# Mutating a nanobody against a bacterial plasmid stabilization system protein

The target was a bacterial plasmid stabilization system protein: MVKAAIEFKPKVIKDLQKIPVNDRECIINKIEAMQDDLQGDVKRLTNFTPEYRLRVGDYRVLFELAEQTIIIYRVKHRSKAYE

The starting nanobody, numbered sequentially along its chain, was: EVQLVESGGGLVQPGGSLRLSCAASGRVNNILSEAWYRQAPGKGRELVAGISENDNTDYADSVKGRFTISRDNAKNTLYLQMNSLRPEDTAVYYCAALVVEPSPYSDGVLTITLYWGQGTLVTVSS

This is the structural model for those sequences.
């Protein structure tokens, strides 16, 4: 079975730069785990783009799915994730 | 395409000091952050210290005041100065780097990869 590819929108770099180093590693590890059948705390969002979020502690990873690719749009603190 | 090689581990008495080094090679242009982690036998890997591209540092509570992370960008080398060592600091220490590269698959998107070194053993014992 082919694992999903993971790609990041450039804005994610700016998002990660605002996040403590330890949390960056944890977030990247959890994103990589999604390559195996979207493992993790994943929810589909109603009336929101991008359509999915992965929960990593106090952070929300906002992403879309396209065939065999997971496209990461944003990584935001839970207090600002859905603004 | 980044290789990380740690050095400087060894046996030291409680209260002693060691300095760990992590030499980075390969495509080192786009490192977003670097860190030291450690793993004691039978335990999970934990952050010791991290440093961002903007020199913001982060330390585990258990090492604050005793350990200092620094880097030499000219040599692509990360350091961990460990002072006042205790038996509970015994672990394999790993260097890690978070690296950003253009995606080989699509224009306008990136890959972000966490690279790890092989580790260096630090033993603190009488």
């Amino acid at each position: 079975m082919v694992k999903a590819a993971i790609e990041f929108k450039p804005k994610v770099i700016k998002d990660l730069q605002k996040i403590p180093v330890n949390d960056r590693e944890c977030i990247i590890n959890k994103i990589e785990a999604m390559q195996d059948d979207l493992q993790g705390d994943v929810k589909r969002l109603t009336n929101f783009t991008p359509e999915y979020r992965l929960r990593v502690g106090d952070y929300r990873v906002l992403f879309e799915l396209a065939e065999q690719t997971i496209i990461i749009y944003r990584v935001k603190h839970r207090s600002k994730a859905y603004e | 395409e980044v290789q990380l090689v740690e050095s400087g581990g060894g046996l030291v008495q409680p209260g002693g000091s060691l300095r760990l080094s992590c030499a980075a090679s390969g495509r080192v242009n786009n490192i977003l952050s670097e860190a030291w982690y450690r793993q004691a036998p039978g335990k999970g890997r934990e952050l010791v210290a991290g440093i961002s591209e903007n020199d913001n540092t982060d330390y585990a509570d258990s090492v604050k005041g005793r350990f200092t992370i620094s880097r030499d960008n000219a040599k692509n080398t990360l350091y961990l100065q460990m002072n006042s060592l205790r038996p509970e600091d015994t672990a394999v220490y790993y260097c890690a780097a978070l690296v950003v590269e253009p995606s080989p698959y699509s224009d306008g998107v990136l890959t972000i990869t966490l690279y790890w070194g092989q580790g260096t053993l630090v033993t603190v014992s009488s």

All structures and effects on binding described here were computed rather than measured, so they may be mistaken.

1. L32E, in the nanobody's CDR1, was predicted to destabilize the complex severely relative to the starting design. The leucine had rested against target L16 and Q17, with a backbone hydrogen bond to target R24. Glutamate gave these up for a hydrogen bond to Q17, probably a poor exchange because it put a charge where a nonpolar side chain had covered L16. The starting design remained the running best.

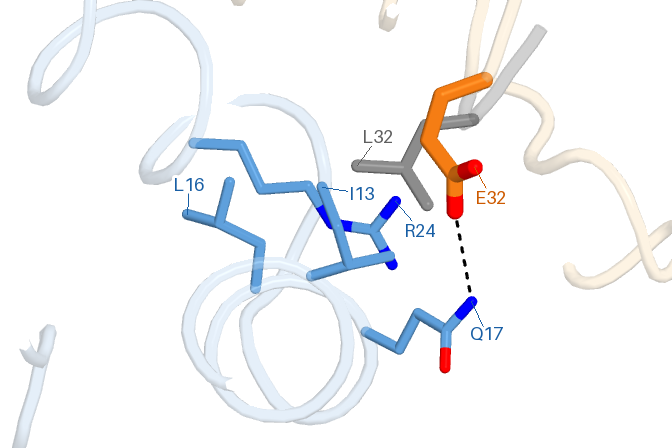
L32E with target I13, L16, Q17 and R24, showing the old side chain in gray, the new one in orange and target residues in blue. The close-ups each come from a single predicted structure, whose polar contacts are dashed; the text counts only contacts that most of the models share.

2. L98S, in CDR3, left the predicted stability about the same and was not kept. Leucine had packed against target R24 and I28, whereas the small serine only grazed E25 and I28. Nanobody Y37 and L114 lost their packing on target E25, but S33 traded its contact with V21 for a hydrogen bond to E25, A35 settled against E25, and L32 against R24. These gains may have offset the losses.

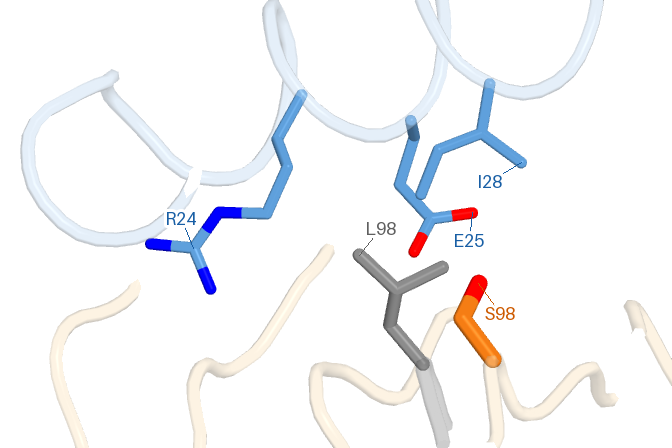
L98S beside target R24, E25 and I28.

3. S52T, in CDR2, was predicted to stabilize the complex, and this variant became the running best. Threonine retained the hydroxyl and added a methyl group, yet like serine it only brushed target V21 and R24. The new packing appeared elsewhere, between nanobody S103 and target E7, so the local contacts did not explain the gain.

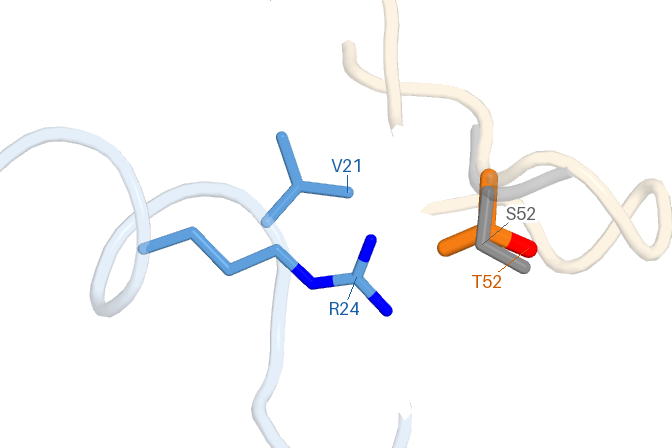
S52T with target V21 and R24.

4. D58E, also in CDR2, was predicted to stabilize the complex further. Aspartate had made no lasting contact, while glutamate lay against target P20 and V21 and hydrogen-bonded to the V21 backbone. Since the charge was unchanged, the likely benefit was the reach of an extra methylene. The running best now carried both S52T and D58E.

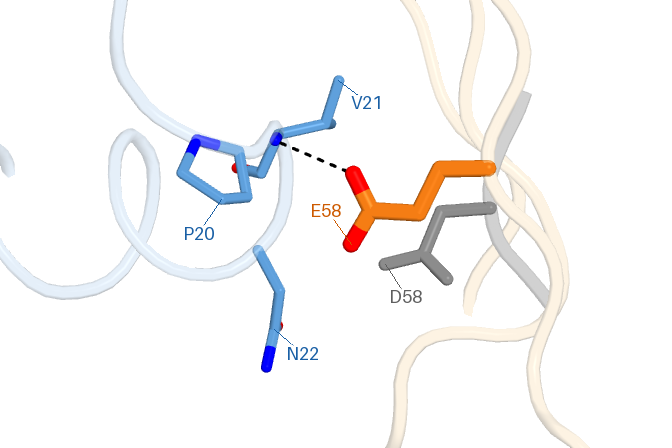
D58E next to target P20, V21 and N22.

5. With S106N, in CDR3, the predicted stability hardly moved. In the running best the serine only skimmed target E7, and the longer asparagine both packed against it and formed a hydrogen bond. Meanwhile nanobody E58 lost its packing on target V21, perhaps cancelling the benefit. The mutation was set aside.

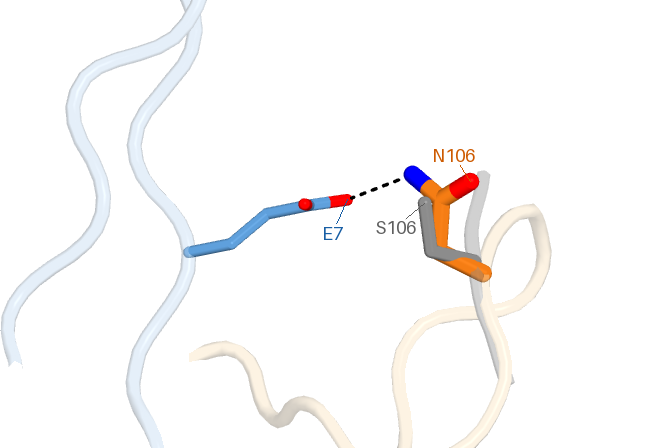
S106N and target E7.

6. Y105F, in CDR3, was predicted to be neutral and was not carried forward. Either ring made only glancing contact with target E7, and nothing changed elsewhere. The tyrosine hydroxyl therefore seemed to contribute little to the interface.

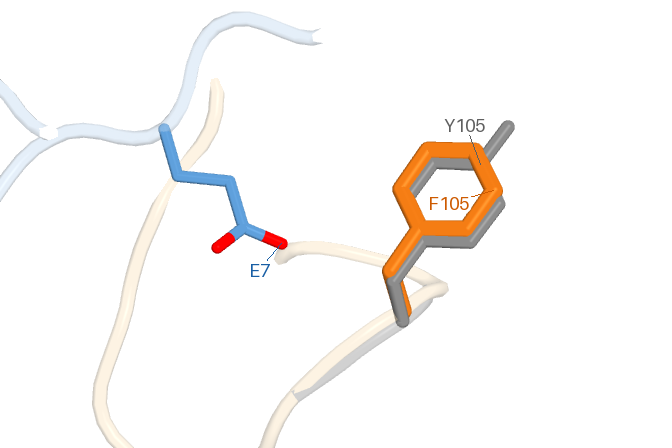
Y105F near target E7.

7. S103Y, in the same loop, was predicted neither to stabilize nor to destabilize the complex appreciably. Tyrosine kept the serine's packing against target E7 but lost its hydrogen bond, while nanobody I112 gained contact with target V12 and L16. Added nonpolar packing may have balanced the missing polar interaction, and the running best kept its serine.

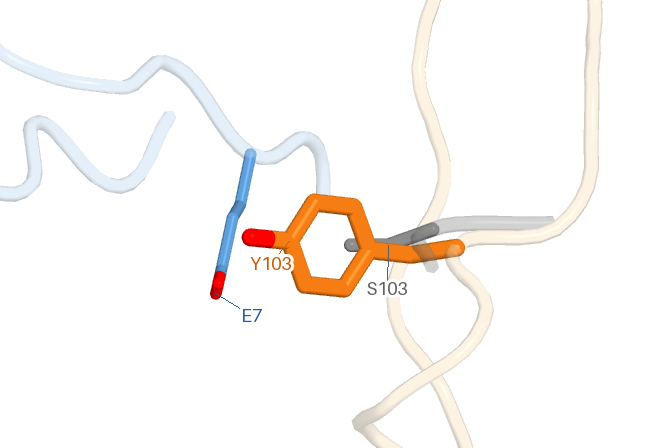
S103Y alongside target E7.

8. L114N, late in CDR3, made little difference to the predicted stability and was dropped. Leucine had leaned on target E25, and asparagine hydrogen-bonded to it instead. A glutamate offers both a short aliphatic stem and a polar tip, which may be why these similarly sized side chains served about equally well.

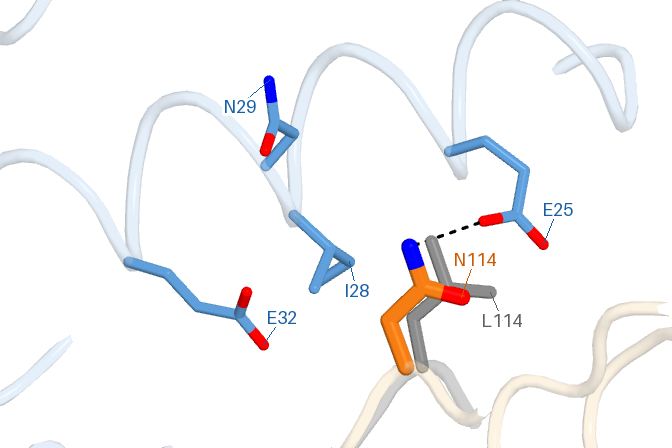
L114N with target E25, I28, N29 and E32.

9. The CDR1 mutation E34L came out about level with the running best in predicted stability and was not adopted. Glutamate had scarcely reached target V21, and leucine made no persistent contact, suggesting that this side chain mattered little to the interface. Elsewhere, nanobody L32 shifted its packing from target Q17 to I13, and I112 picked up target L16.

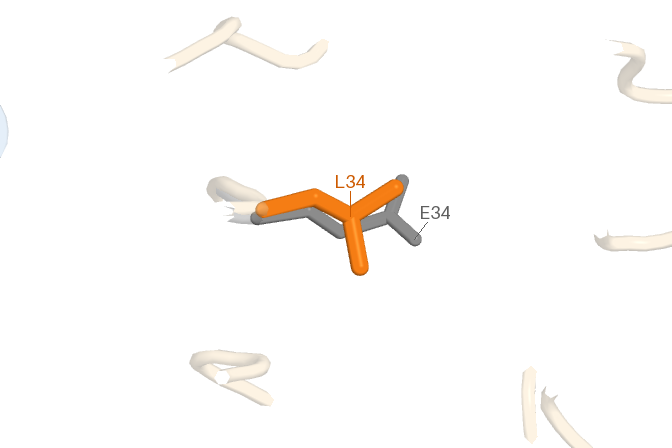
E34L, with no target residue close enough to be drawn.

10. E53D, in CDR2, had no clear predicted effect on the complex. The shorter aspartate preserved the hydrogen bond to target Q17, so either acid apparently had enough reach. Nanobody S33 gained a hydrogen bond to target R24 and I112 gained packing on L16, while E58 came away from its packing on V21. The running best stayed as it was.

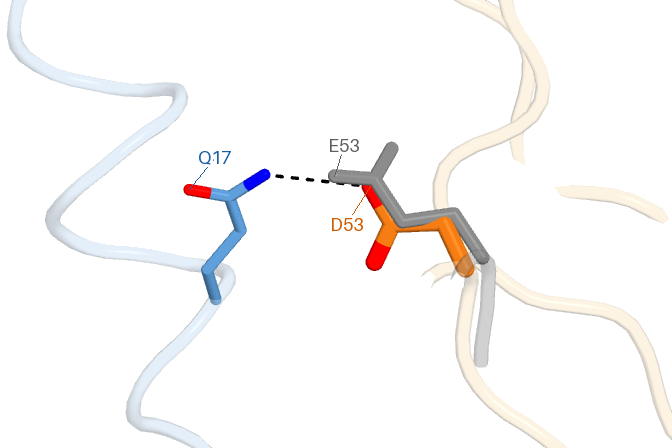
E53D and target Q17.

11. S33Y, in CDR1, was predicted to destabilize the complex greatly and was rejected. Serine had sat against target V21, and tyrosine extended that contact to R24. However, nanobody L98 lost its packing on R24, framework Y37 lost a hydrogen bond that it made to target N22 in the running best, and L32 moved from target Q17 to I13. The ring probably made room for itself at its neighbours' expense.

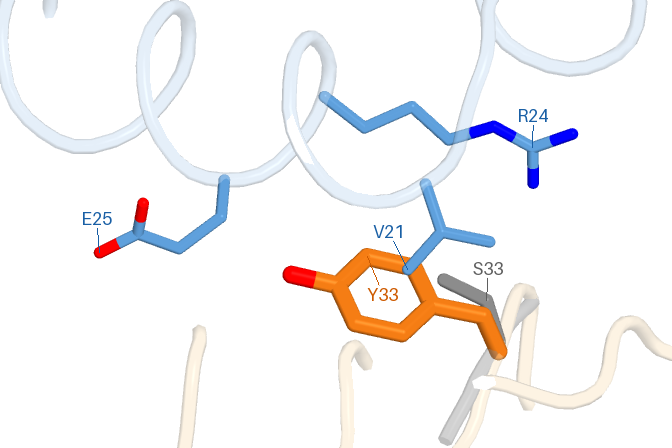
S33Y beside target V21, R24 and E25.

12. For L98Y, in CDR3, the prediction was a large destabilization, so leucine stayed. Tyrosine packed on target E25 and I28 in place of R24 and I28, and hydrogen-bonded to the E25 backbone. Around it, nanobody L32 lost its backbone hydrogen bond to target R24, Y37 its bond to N22, and I112 its packing on I28. Since serine had been tolerated here, excess bulk was the likely problem.

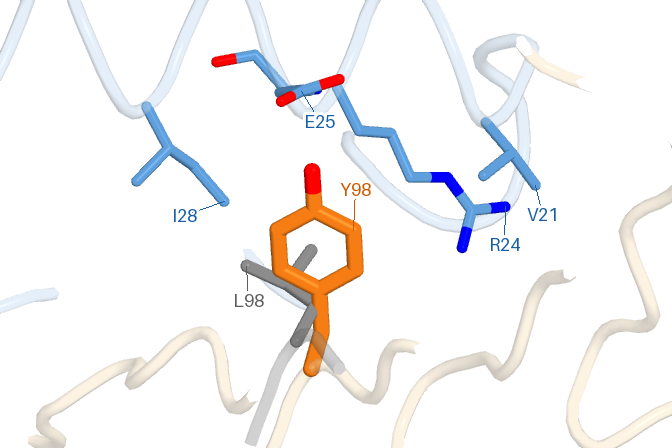
L98Y among target V21, R24, E25 and I28.

13. E58V, in CDR2, was predicted to destabilize the complex and was discarded. Valine still touched target V21 but lacked the glutamate's contact with P20 and its hydrogen bond to the V21 backbone. The bond from nanobody Y37 to target N22 also disappeared. A short nonpolar side chain apparently could not replace a longer one with a polar end.

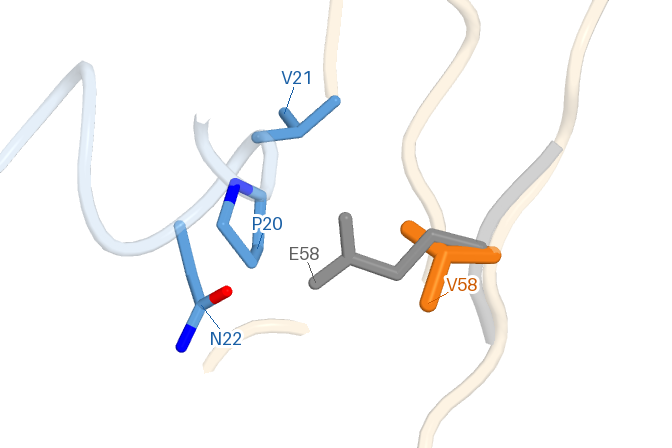
E58V with target P20, V21 and N22.

14. G50D, in CDR2, sharply destabilized the modelled complex and was not kept. Glycine had made only slight contact with target V21, and aspartate packed against it, but nanobody E58 lost both its packing and its hydrogen bond there. The new side chain probably displaced E58, and placing a carboxylate against a valine may have added to the cost.

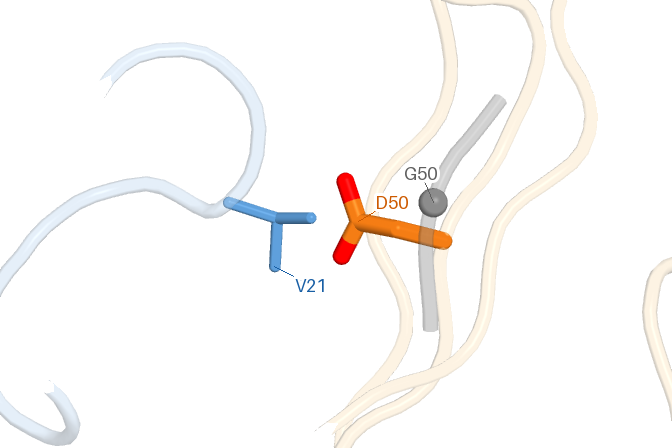
G50D next to target V21.

15. L114R, in CDR3, was predicted to destabilize the complex, leaving the running best unchanged. Where leucine had simply packed on target E25, arginine formed salt bridges with E25 and E32 and a hydrogen bond to N29. Nanobody T52 and E58 also gained packing on target R24 and N22, respectively. Yet the hydrogen bonds from Y37 to N22 and from E58 to the V21 backbone were lost, as was L98's packing on R24. Those losses seemed to outweigh the attractive charge pairing.

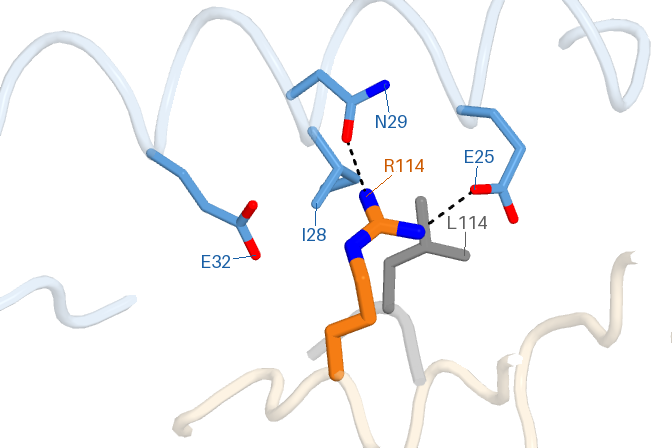
L114R with target E25, I28, N29 and E32.

16. G50S, in CDR2, was also predicted to destabilize the complex, though less than G50D, and glycine was retained. Serine pressed on target V21, which glycine had only grazed, and again nanobody E58 lost its packing and hydrogen bond there. That a small neutral residue did this suggested a shortage of space, with aspartate's size or charge making matters worse.

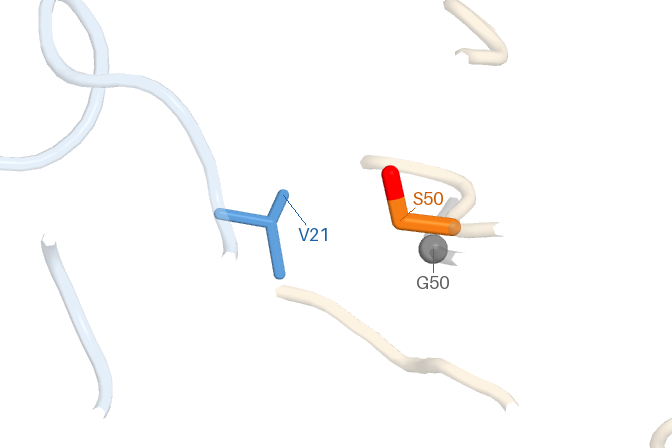
G50S next to target V21.

17. E58Y, in CDR2, brought a large predicted destabilization and was rejected. Tyrosine lay against target V21 and N22, giving up the glutamate's contact with P20 and its hydrogen bond to the V21 backbone. Nanobody Y37 lost its bond to N22, and L114 its packing on target E25. The rigid ring probably could not reproduce the glutamate's geometry, and its bulk may explain why it fared worse than valine.

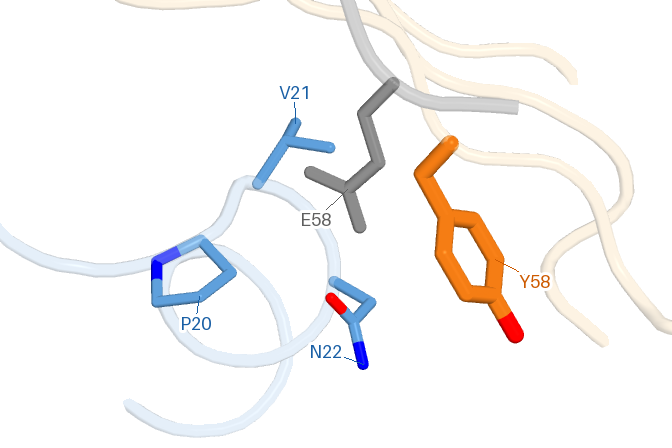
E58Y beside target P20, V21 and N22.

18. T111R, in CDR3, left the predicted stability essentially unchanged and was not taken up. Both side chains made only marginal contact with target I6 and F8, so the arginine may have pointed toward solvent. Nearby, nanobody V109 gained packing on target F8 and I112 exchanged I13 for L16, while L32 lost its contact with target Q17.

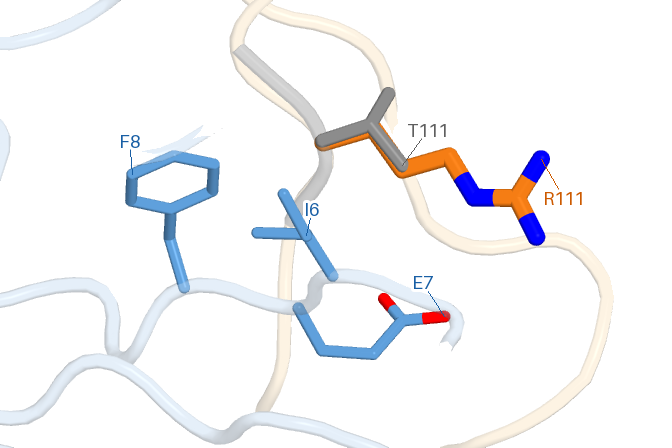
T111R near target I6, E7 and F8.

The best design overall carried S52T and D58E. It was predicted to form a more stable complex than the starting nanobody, and its interface was modelled with confidence. Its sequence was: EVQLVESGGGLVQPGGSLRLSCAASGRVNNILSEAWYRQAPGKGRELVAGITENDNTEYADSVKGRFTISRDNAKNTLYLQMNSLRPEDTAVYYCAALVVEPSPYSDGVLTITLYWGQGTLVTVSS

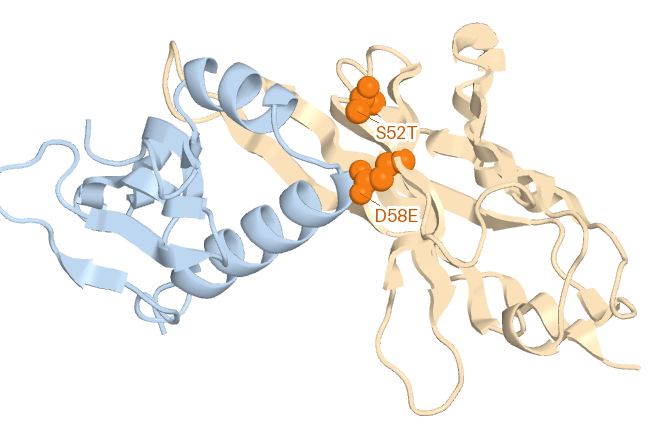
The whole final complex, with the target in pale blue, the nanobody in pale orange and the side chains that differ from the start as orange spheres.

The predictions favored a binder that covered the target's nonpolar helical surface with aliphatic side chains: nanobody L32 on target L16, V100 on I13, L110 on P10 and I13, and L98 and I112 on I28. Nanobody L110 also paired its backbone with that of target F8, while framework Y37, L47 and W116 met target N22 and E25. Of these positions, only 32 and 98 were mutated. Leucine was strongly preferred to glutamate at 32, and 98 accepted serine but not tyrosine.

Around target V21, the predictions favored threonine at nanobody position 52 and glutamate at 58, long enough to reach the target backbone, with glycine at 50 and a small residue at 33 apparently leaving the necessary room. Other polar contacts were more forgiving. Either acid at 53 suited target Q17, serine or tyrosine at 103 suited E7, and leucine or asparagine at 114 suited E25. The changes to avoid were an acid at 32, added side chains at 50, bulky rings at 33, 58 or 98, valine at 58 and arginine at 114. Several of these made new contacts of their own while disrupting their neighbours', and the predicted complex was less stable overall.